User: I have a 90-residue minibinder designed against 6-carboxy-5,6,7,8-tetrahydropterin synthase from Alphaproteobacteria.

Starting design: HEEEKRIARRLIEILSSPNAKEKKPELKDLAYRLRRLGMEHKLFDKQNGKSLSEHAEDIIGFIAVLFDKNDDEDIEFAREEAELALEYLN

Target: MSTFEVFREFYFEAAHALYDPEAPEGGKYRNLHGHSFRVRVTLRGEPTLEEQWVMDLGKLGRRLAELRERLDHSFLNDLEGLGKPTLENLCAYVWRDLAPDLPGLAEVGIFRDSCFEGCVYRGD

How does the design sit on the target?

Model: Every structure and every effect on binding described here is computed, not measured. The binder's helix 3 supplies most of the interface. Its E57 lies against target H35 and S36, hydrogen-bonds to the S36 backbone and target S114, and forms a salt bridge with target R112. Next door, D58 hydrogen-bonds to the backbone of target G34. Nonpolar contacts follow from I60, F62, A64 and V65, while helix 2, the loop after it and helix 4 add support.

Each mutant is compared with the parent, the best design so far. Residues belong to the binder unless I assign them to the target.

User: What do R35P and D58L do together?

Model: They are predicted to weaken binding, and the mutant has no reliable placement. In the parent, R35 on helix 2 hydrogen-bonds to target S36, and D58 to target G34. Neither new side chain can make such bonds, and proline may also distort the helix, so either substitution could be responsible.

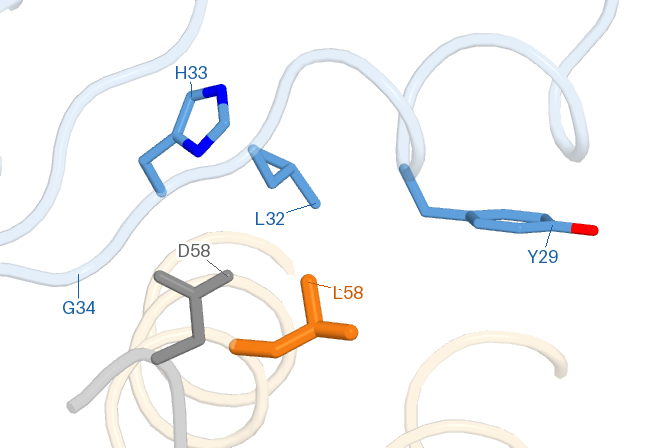
D58L is shown with the old side chain gray, the new one orange, and target Y29, L32, H33 and G34 blue. The close-ups each come from a single predicted structure, whose polar contacts are dashed; the discussion ignores those that don't recur across predictions.

User: And D58T alone?

Model: It is predicted to impair binding severely, leaving the binder's position uncertain. Threonine's hydroxyl is probably a poor replacement for the carboxylate at the backbone of target G34, and its branched side chain is not ideal in a helix.

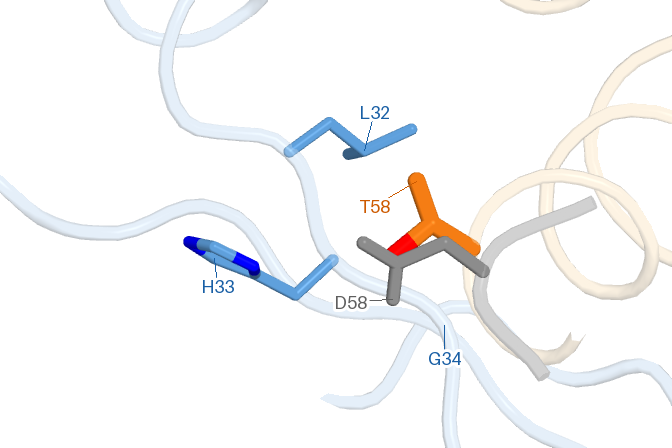
D58T is shown beside target L32, H33 and G34.

User: What about S53Q with D58L?

Model: This pair is predicted to weaken binding greatly. S53, on helix 3, only grazes target S114, while leucine again removes the group that bonds to target G34. No dependable complex emerges, and the two effects cannot be separated.

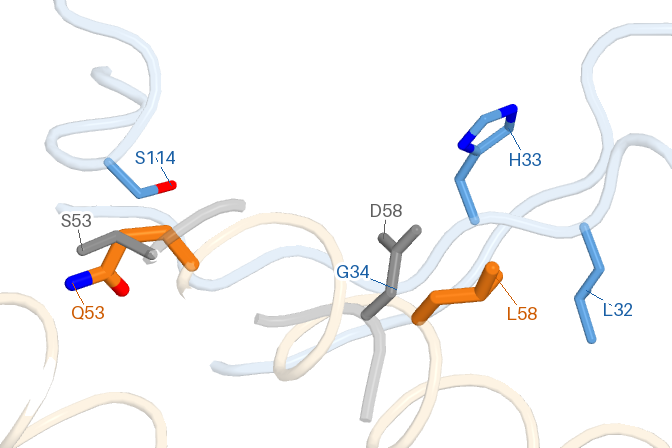
D58L and S53Q appear with target L32, H33, G34 and S114.

User: How does D58S fare?

Model: Predicted binding is much weaker, with no settled arrangement on the target. Serine is polar and unbranched, so branching alone is unlikely to explain the threonine result. The bond to target G34 may depend on aspartate's reach and charge.

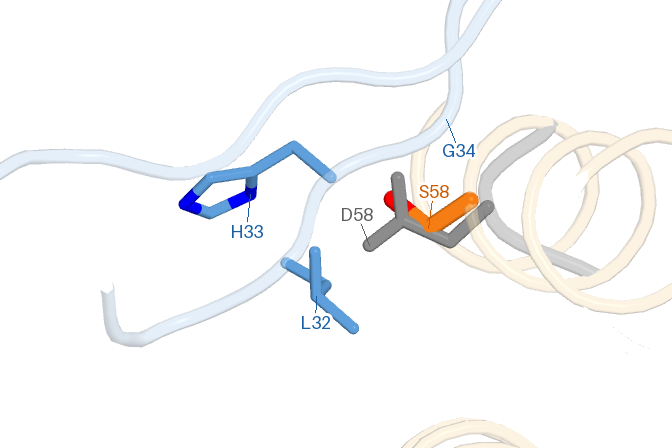
D58S is drawn near target L32, H33 and G34.

User: What happens with M39I and E57T?

Model: Together they are predicted to impair binding sharply. The parent's M39, on helix 2, rests against target S114 and F116. The new contacts cannot be assigned, but threonine is shorter than glutamate and has no charge to pair with target R112. Isoleucine's different shape could add to the cost.

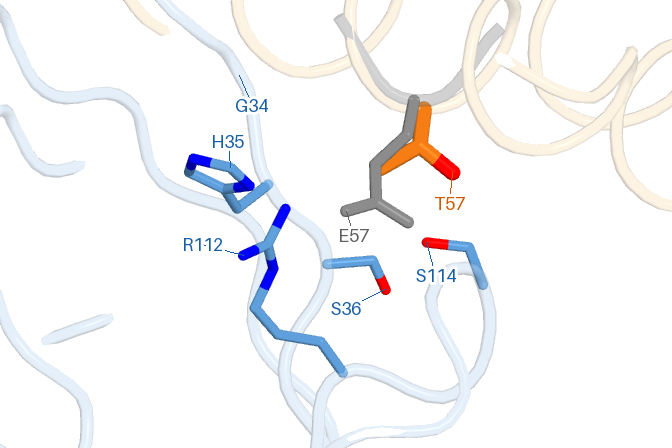
E57T is shown among target G34, H35, S36, R112 and S114.

User: And D58Q plus F62V?

Model: That mutant is predicted to weaken binding, and its docking is unresolved. Glutamine puts a longer, neutral side chain where aspartate meets target G34, while valine removes the ring lying against target L32 and H33. Both losses plausibly matter.

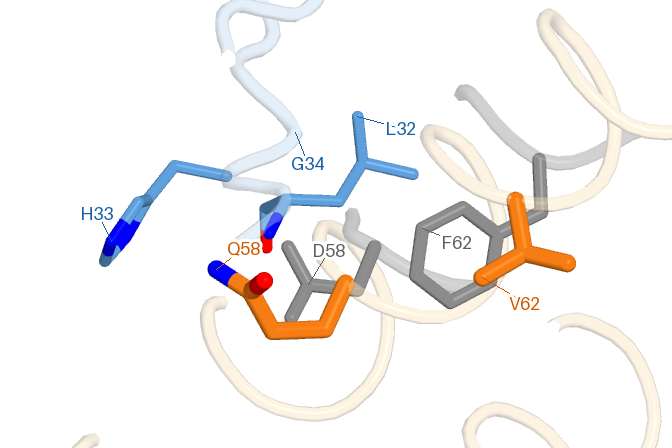
D58Q and F62V appear beside target L32, H33 and G34.

User: What about F44V with A64Q?

Model: These substitutions are predicted to impair binding. In the parent, loop residue F44 touches target F116, and A64 touches target H73. Valine gives up an aromatic surface and glutamine adds polar bulk, but without a trustworthy structure neither can be singled out.

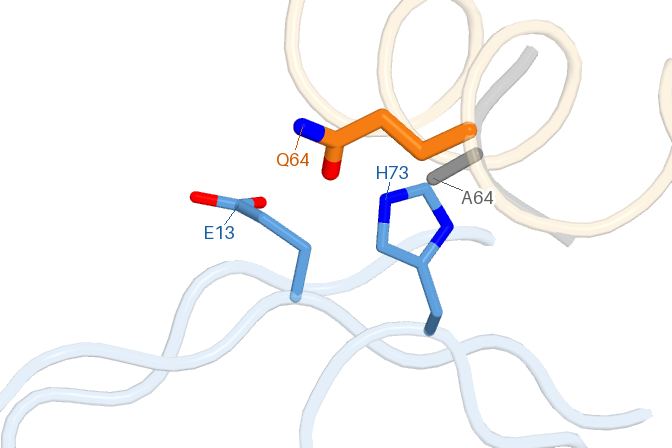
A64Q is drawn with target E13 and H73.

User: What does R35H do?

Model: Predicted binding is essentially unchanged, so the parent stays. The new histidine keeps the hydrogen bond to target S36 and also leans against that residue, suggesting that arginine's length and charge are dispensable. Nearby contacts shuffle: K28 reaches target H73, for example, while Y32 loses a hydrogen bond to target E13.

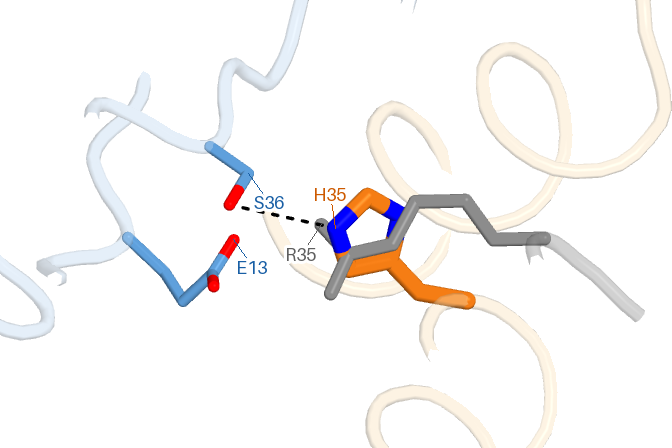
R35H is shown next to target E13 and S36.

User: And L66A?

Model: It is predicted to weaken binding, and the binder can no longer be placed with confidence. L66, on helix 3, only brushes target L32, so direct contacts explain little. The leucine may instead support the binder's own fold.

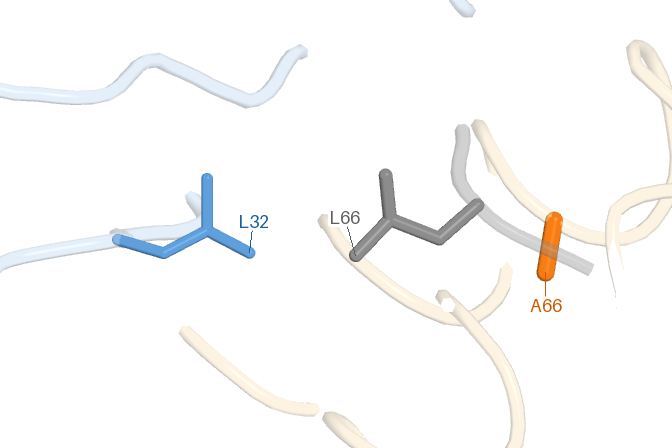
L66A appears with target L32.

User: How about E57Q?

Model: This substitution is predicted to impair binding heavily, with no clear binding mode. Glutamine retains glutamate's approximate size and can hydrogen-bond, but cannot form the salt bridge to target R112. That points to the carboxylate itself as important among the polar groups of target S36, R112 and S114.

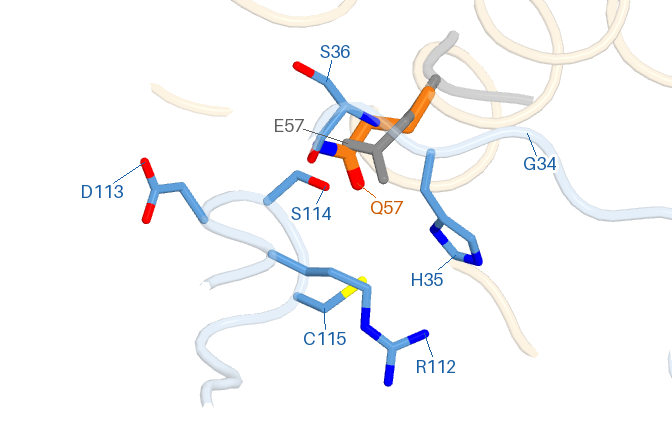
E57Q is shown with surrounding target residues, including H35, S36, R112 and S114.

User: What do M39T and S53T do?

Model: Binding is predicted to weaken, and the mutant's contacts are uncertain. Threonine may be too short to replace methionine against target S114 and F116. Both substitutions also put branching close to a helical backbone, so S53T could contribute despite serine's marginal contact with target S114.

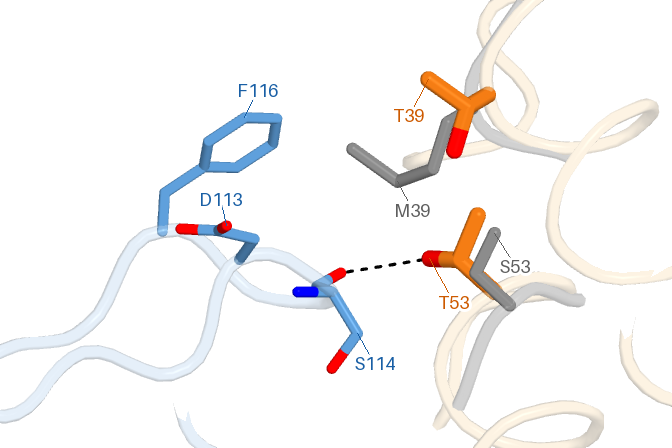
M39T and S53T are drawn near target D113, S114 and F116.

User: And A64I?

Model: It is predicted to strengthen binding greatly, and this mutant becomes the parent. Alanine touches only target H73, whereas isoleucine also reaches target A14, probably filling spare room with nonpolar surface.

Elsewhere, K28, R35 and M39 gain contacts with target H73, S36 and D113, respectively. Y32 loses its hydrogen bond to target E13, M39 leaves target F116, and E54 leaves target C115. Several of these shifts also accompany the neutral R35H, so the local fit of I64 is the likelier explanation.

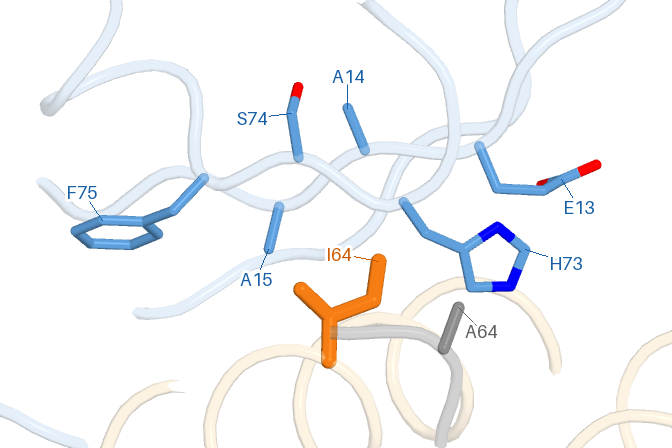
A64I is shown against target E13, A14, A15, H73, S74 and F75.

User: What does E57R do in this parent?

Model: It is predicted to weaken binding drastically, and no convincing complex results. A longer, positive side chain replaces the glutamate that pairs with target R112, plausibly turning attraction into repulsion and disrupting the neighboring hydrogen bonds.

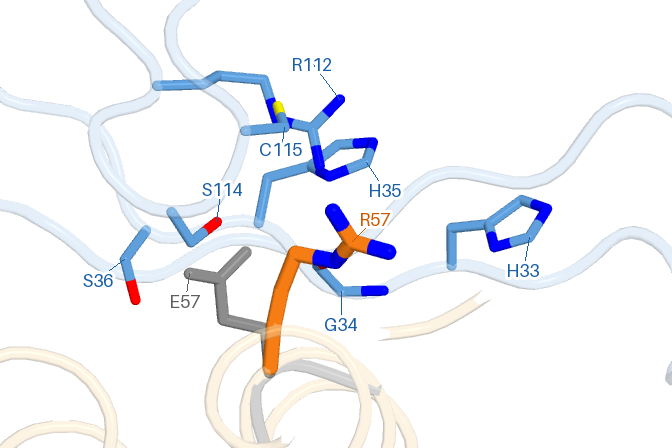
E57R is laid onto the parent's pose, near target H35, S36, R112 and S114.

User: And M39H with E57T?

Model: The combination is predicted to impair binding severely, leaving the binder's orientation in doubt. M39 now sits against target D113 and S114, where a rigid histidine might fit differently. Its share is unknown, but the outcome agrees with the other mutants lacking the E57 carboxylate.

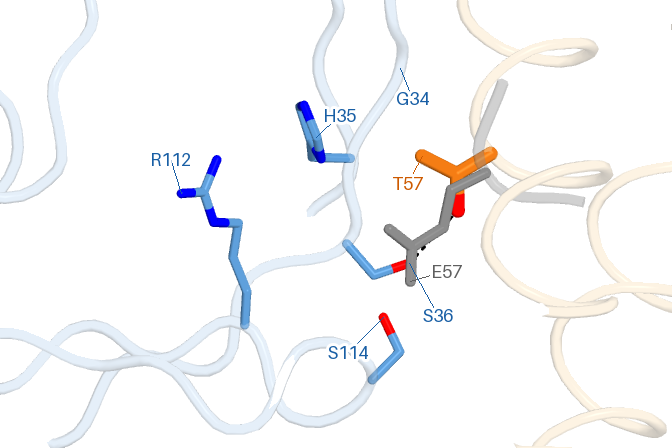
E57T appears with target G34, H35, S36, R112 and S114.

User: What about S53P with D74M?

Model: The pair is predicted to improve binding substantially, and both join A64I in the parent. On helix 4, D74 lies against target Y29, while the new methionine meets target L32, a natural hydrophobic partner. Proline, like serine, only skims target S114, though it might stiffen the early part of helix 3. E54 also regains target C115, and D58 adds a hydrogen bond to target H33. Neither substitution is seen alone, so the gain belongs to the pair.

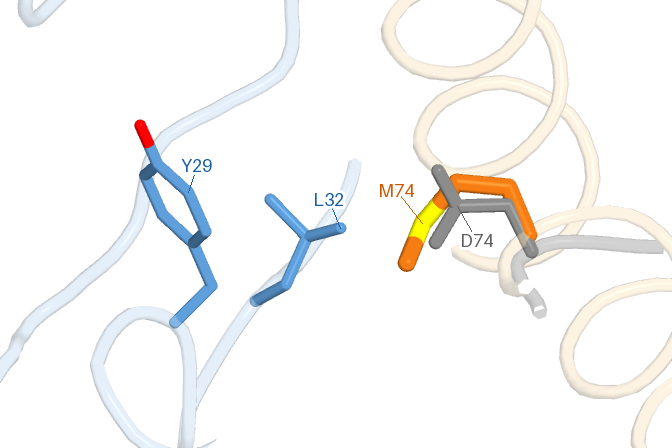
D74M is shown with target Y29 and L32.

User: How do D58Y and I64T fare?

Model: They are predicted to weaken binding. Tyrosine rests against target H33 and G34 but loses aspartate's hydrogen bonds to them. In this parent I64 spans target E13, A14, A15 and H73, whereas threonine touches target H73 and S74 and lets go of the strand. Either loss could account for the decline.

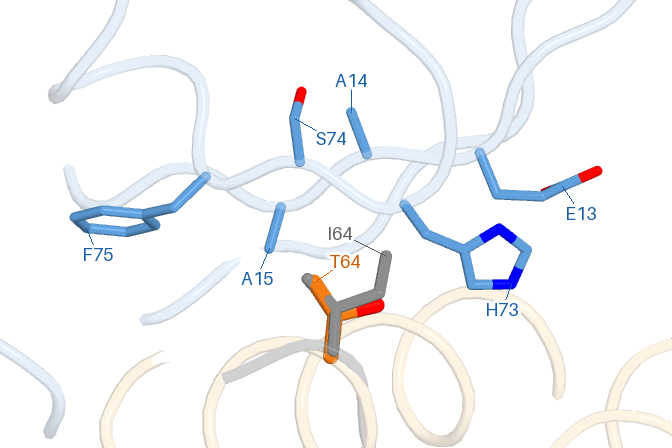
I64T is drawn among target E13, A14, A15, H73, S74 and F75.

User: And E57Y with D58R?

Model: This mutant is predicted to impair binding greatly. Y57 keeps a hydrogen bond to target S114 and makes a backbone-to-backbone bond with target G34, but gives up glutamate's contacts with target H35 and S36. R58 trades aspartate's bonds for one to the backbone of target R30, bringing like charges close together.

Helix 2 gains polar contacts with target H73 and E13, while M39 and F44 lose target D113 and F116. The new bonds apparently cannot compensate for the disrupted interface.

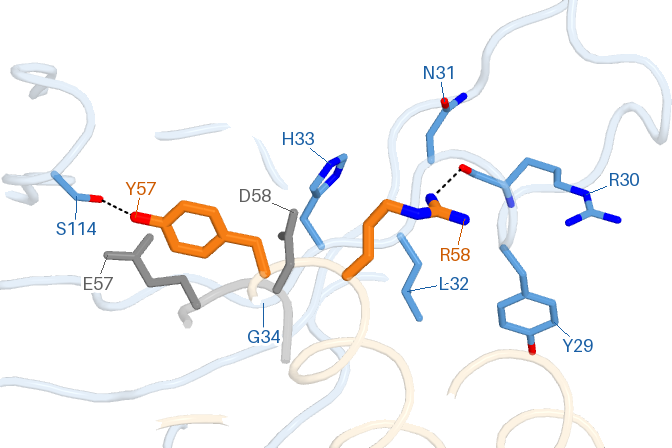
E57Y and D58R appear near target R30, H33, G34 and S114.

User: What does A8L do?

Model: It makes no appreciable difference to predicted binding and is not carried forward. Position 8 is on helix 1, where neither alanine nor leucine keeps a consistent contact with the target, so the added bulk presumably offers the interface nothing.

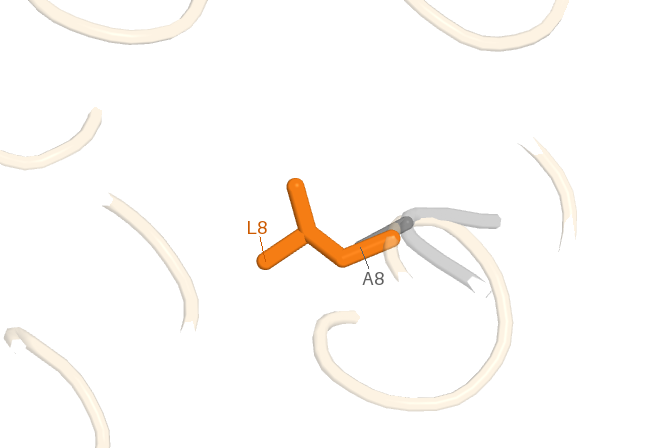
A8L is shown with no target residue close enough to draw.

User: And Y32D with F62A?

Model: Predicted binding stays about level, and the parent is kept. On helix 2, tyrosine's contact with target E13 gives way to a like charge near that glutamate. Alanine at 62 retains little of phenylalanine's contact with target L32. Both look unfavorable, but R35 gains a salt bridge to target E13, which may offset them.

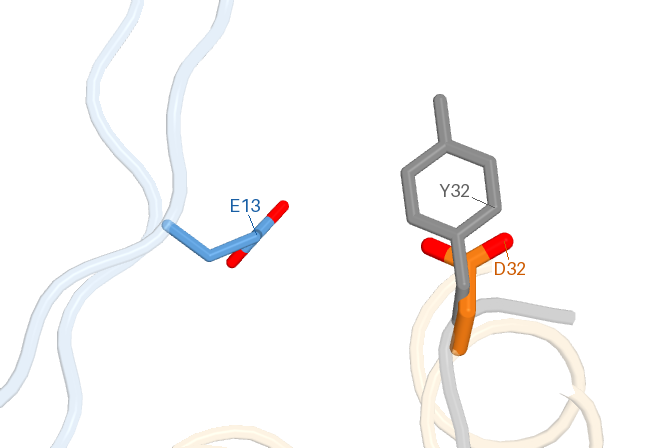
Y32D is drawn beside target E13.

User: Which design ranks highest overall?

Model: The one carrying S53P, A64I and D74M, which is predicted to bind far better than the starting design.

Its sequence is: HEEEKRIARRLIEILSSPNAKEKKPELKDLAYRLRRLGMEHKLFDKQNGKSLPEHAEDIIGFIIVLFDKNDDEMIEFAREEAELALEYLN

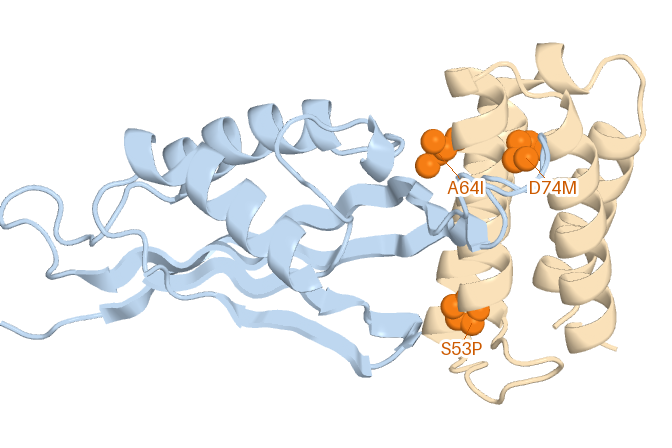
The whole final complex shows the target in pale blue and the binder in pale orange, with S53P, A64I and D74M as orange spheres.

User: What does this target want from a binder?

Model: The predictions favor an acidic pair on helix 3, supported by hydrophobic contacts. Glutamate at 57 lies against target H35 and S36 and hydrogen-bonds to target S114, although its salt bridge to target R112 is absent from the final model. Aspartate at 58 bonds to target H33 and the G34 backbone. Every mutant altering either position ranks lower.

At 64, the predictions favor isoleucine, which covers target E13, A14, A15 and H73. They also favor methionine at 74, against target L32, when paired with proline at 53. M39 and F44 seem worth keeping, though the evidence comes from combined substitutions. Positions 8 and 35 tolerate leucine and histidine respectively, and Y32D with F62A is tolerated in the final background.

The changes to avoid are neutralizing or reversing the acidic pair, trimming L66 to alanine and, less certainly, placing a polar side chain at 64.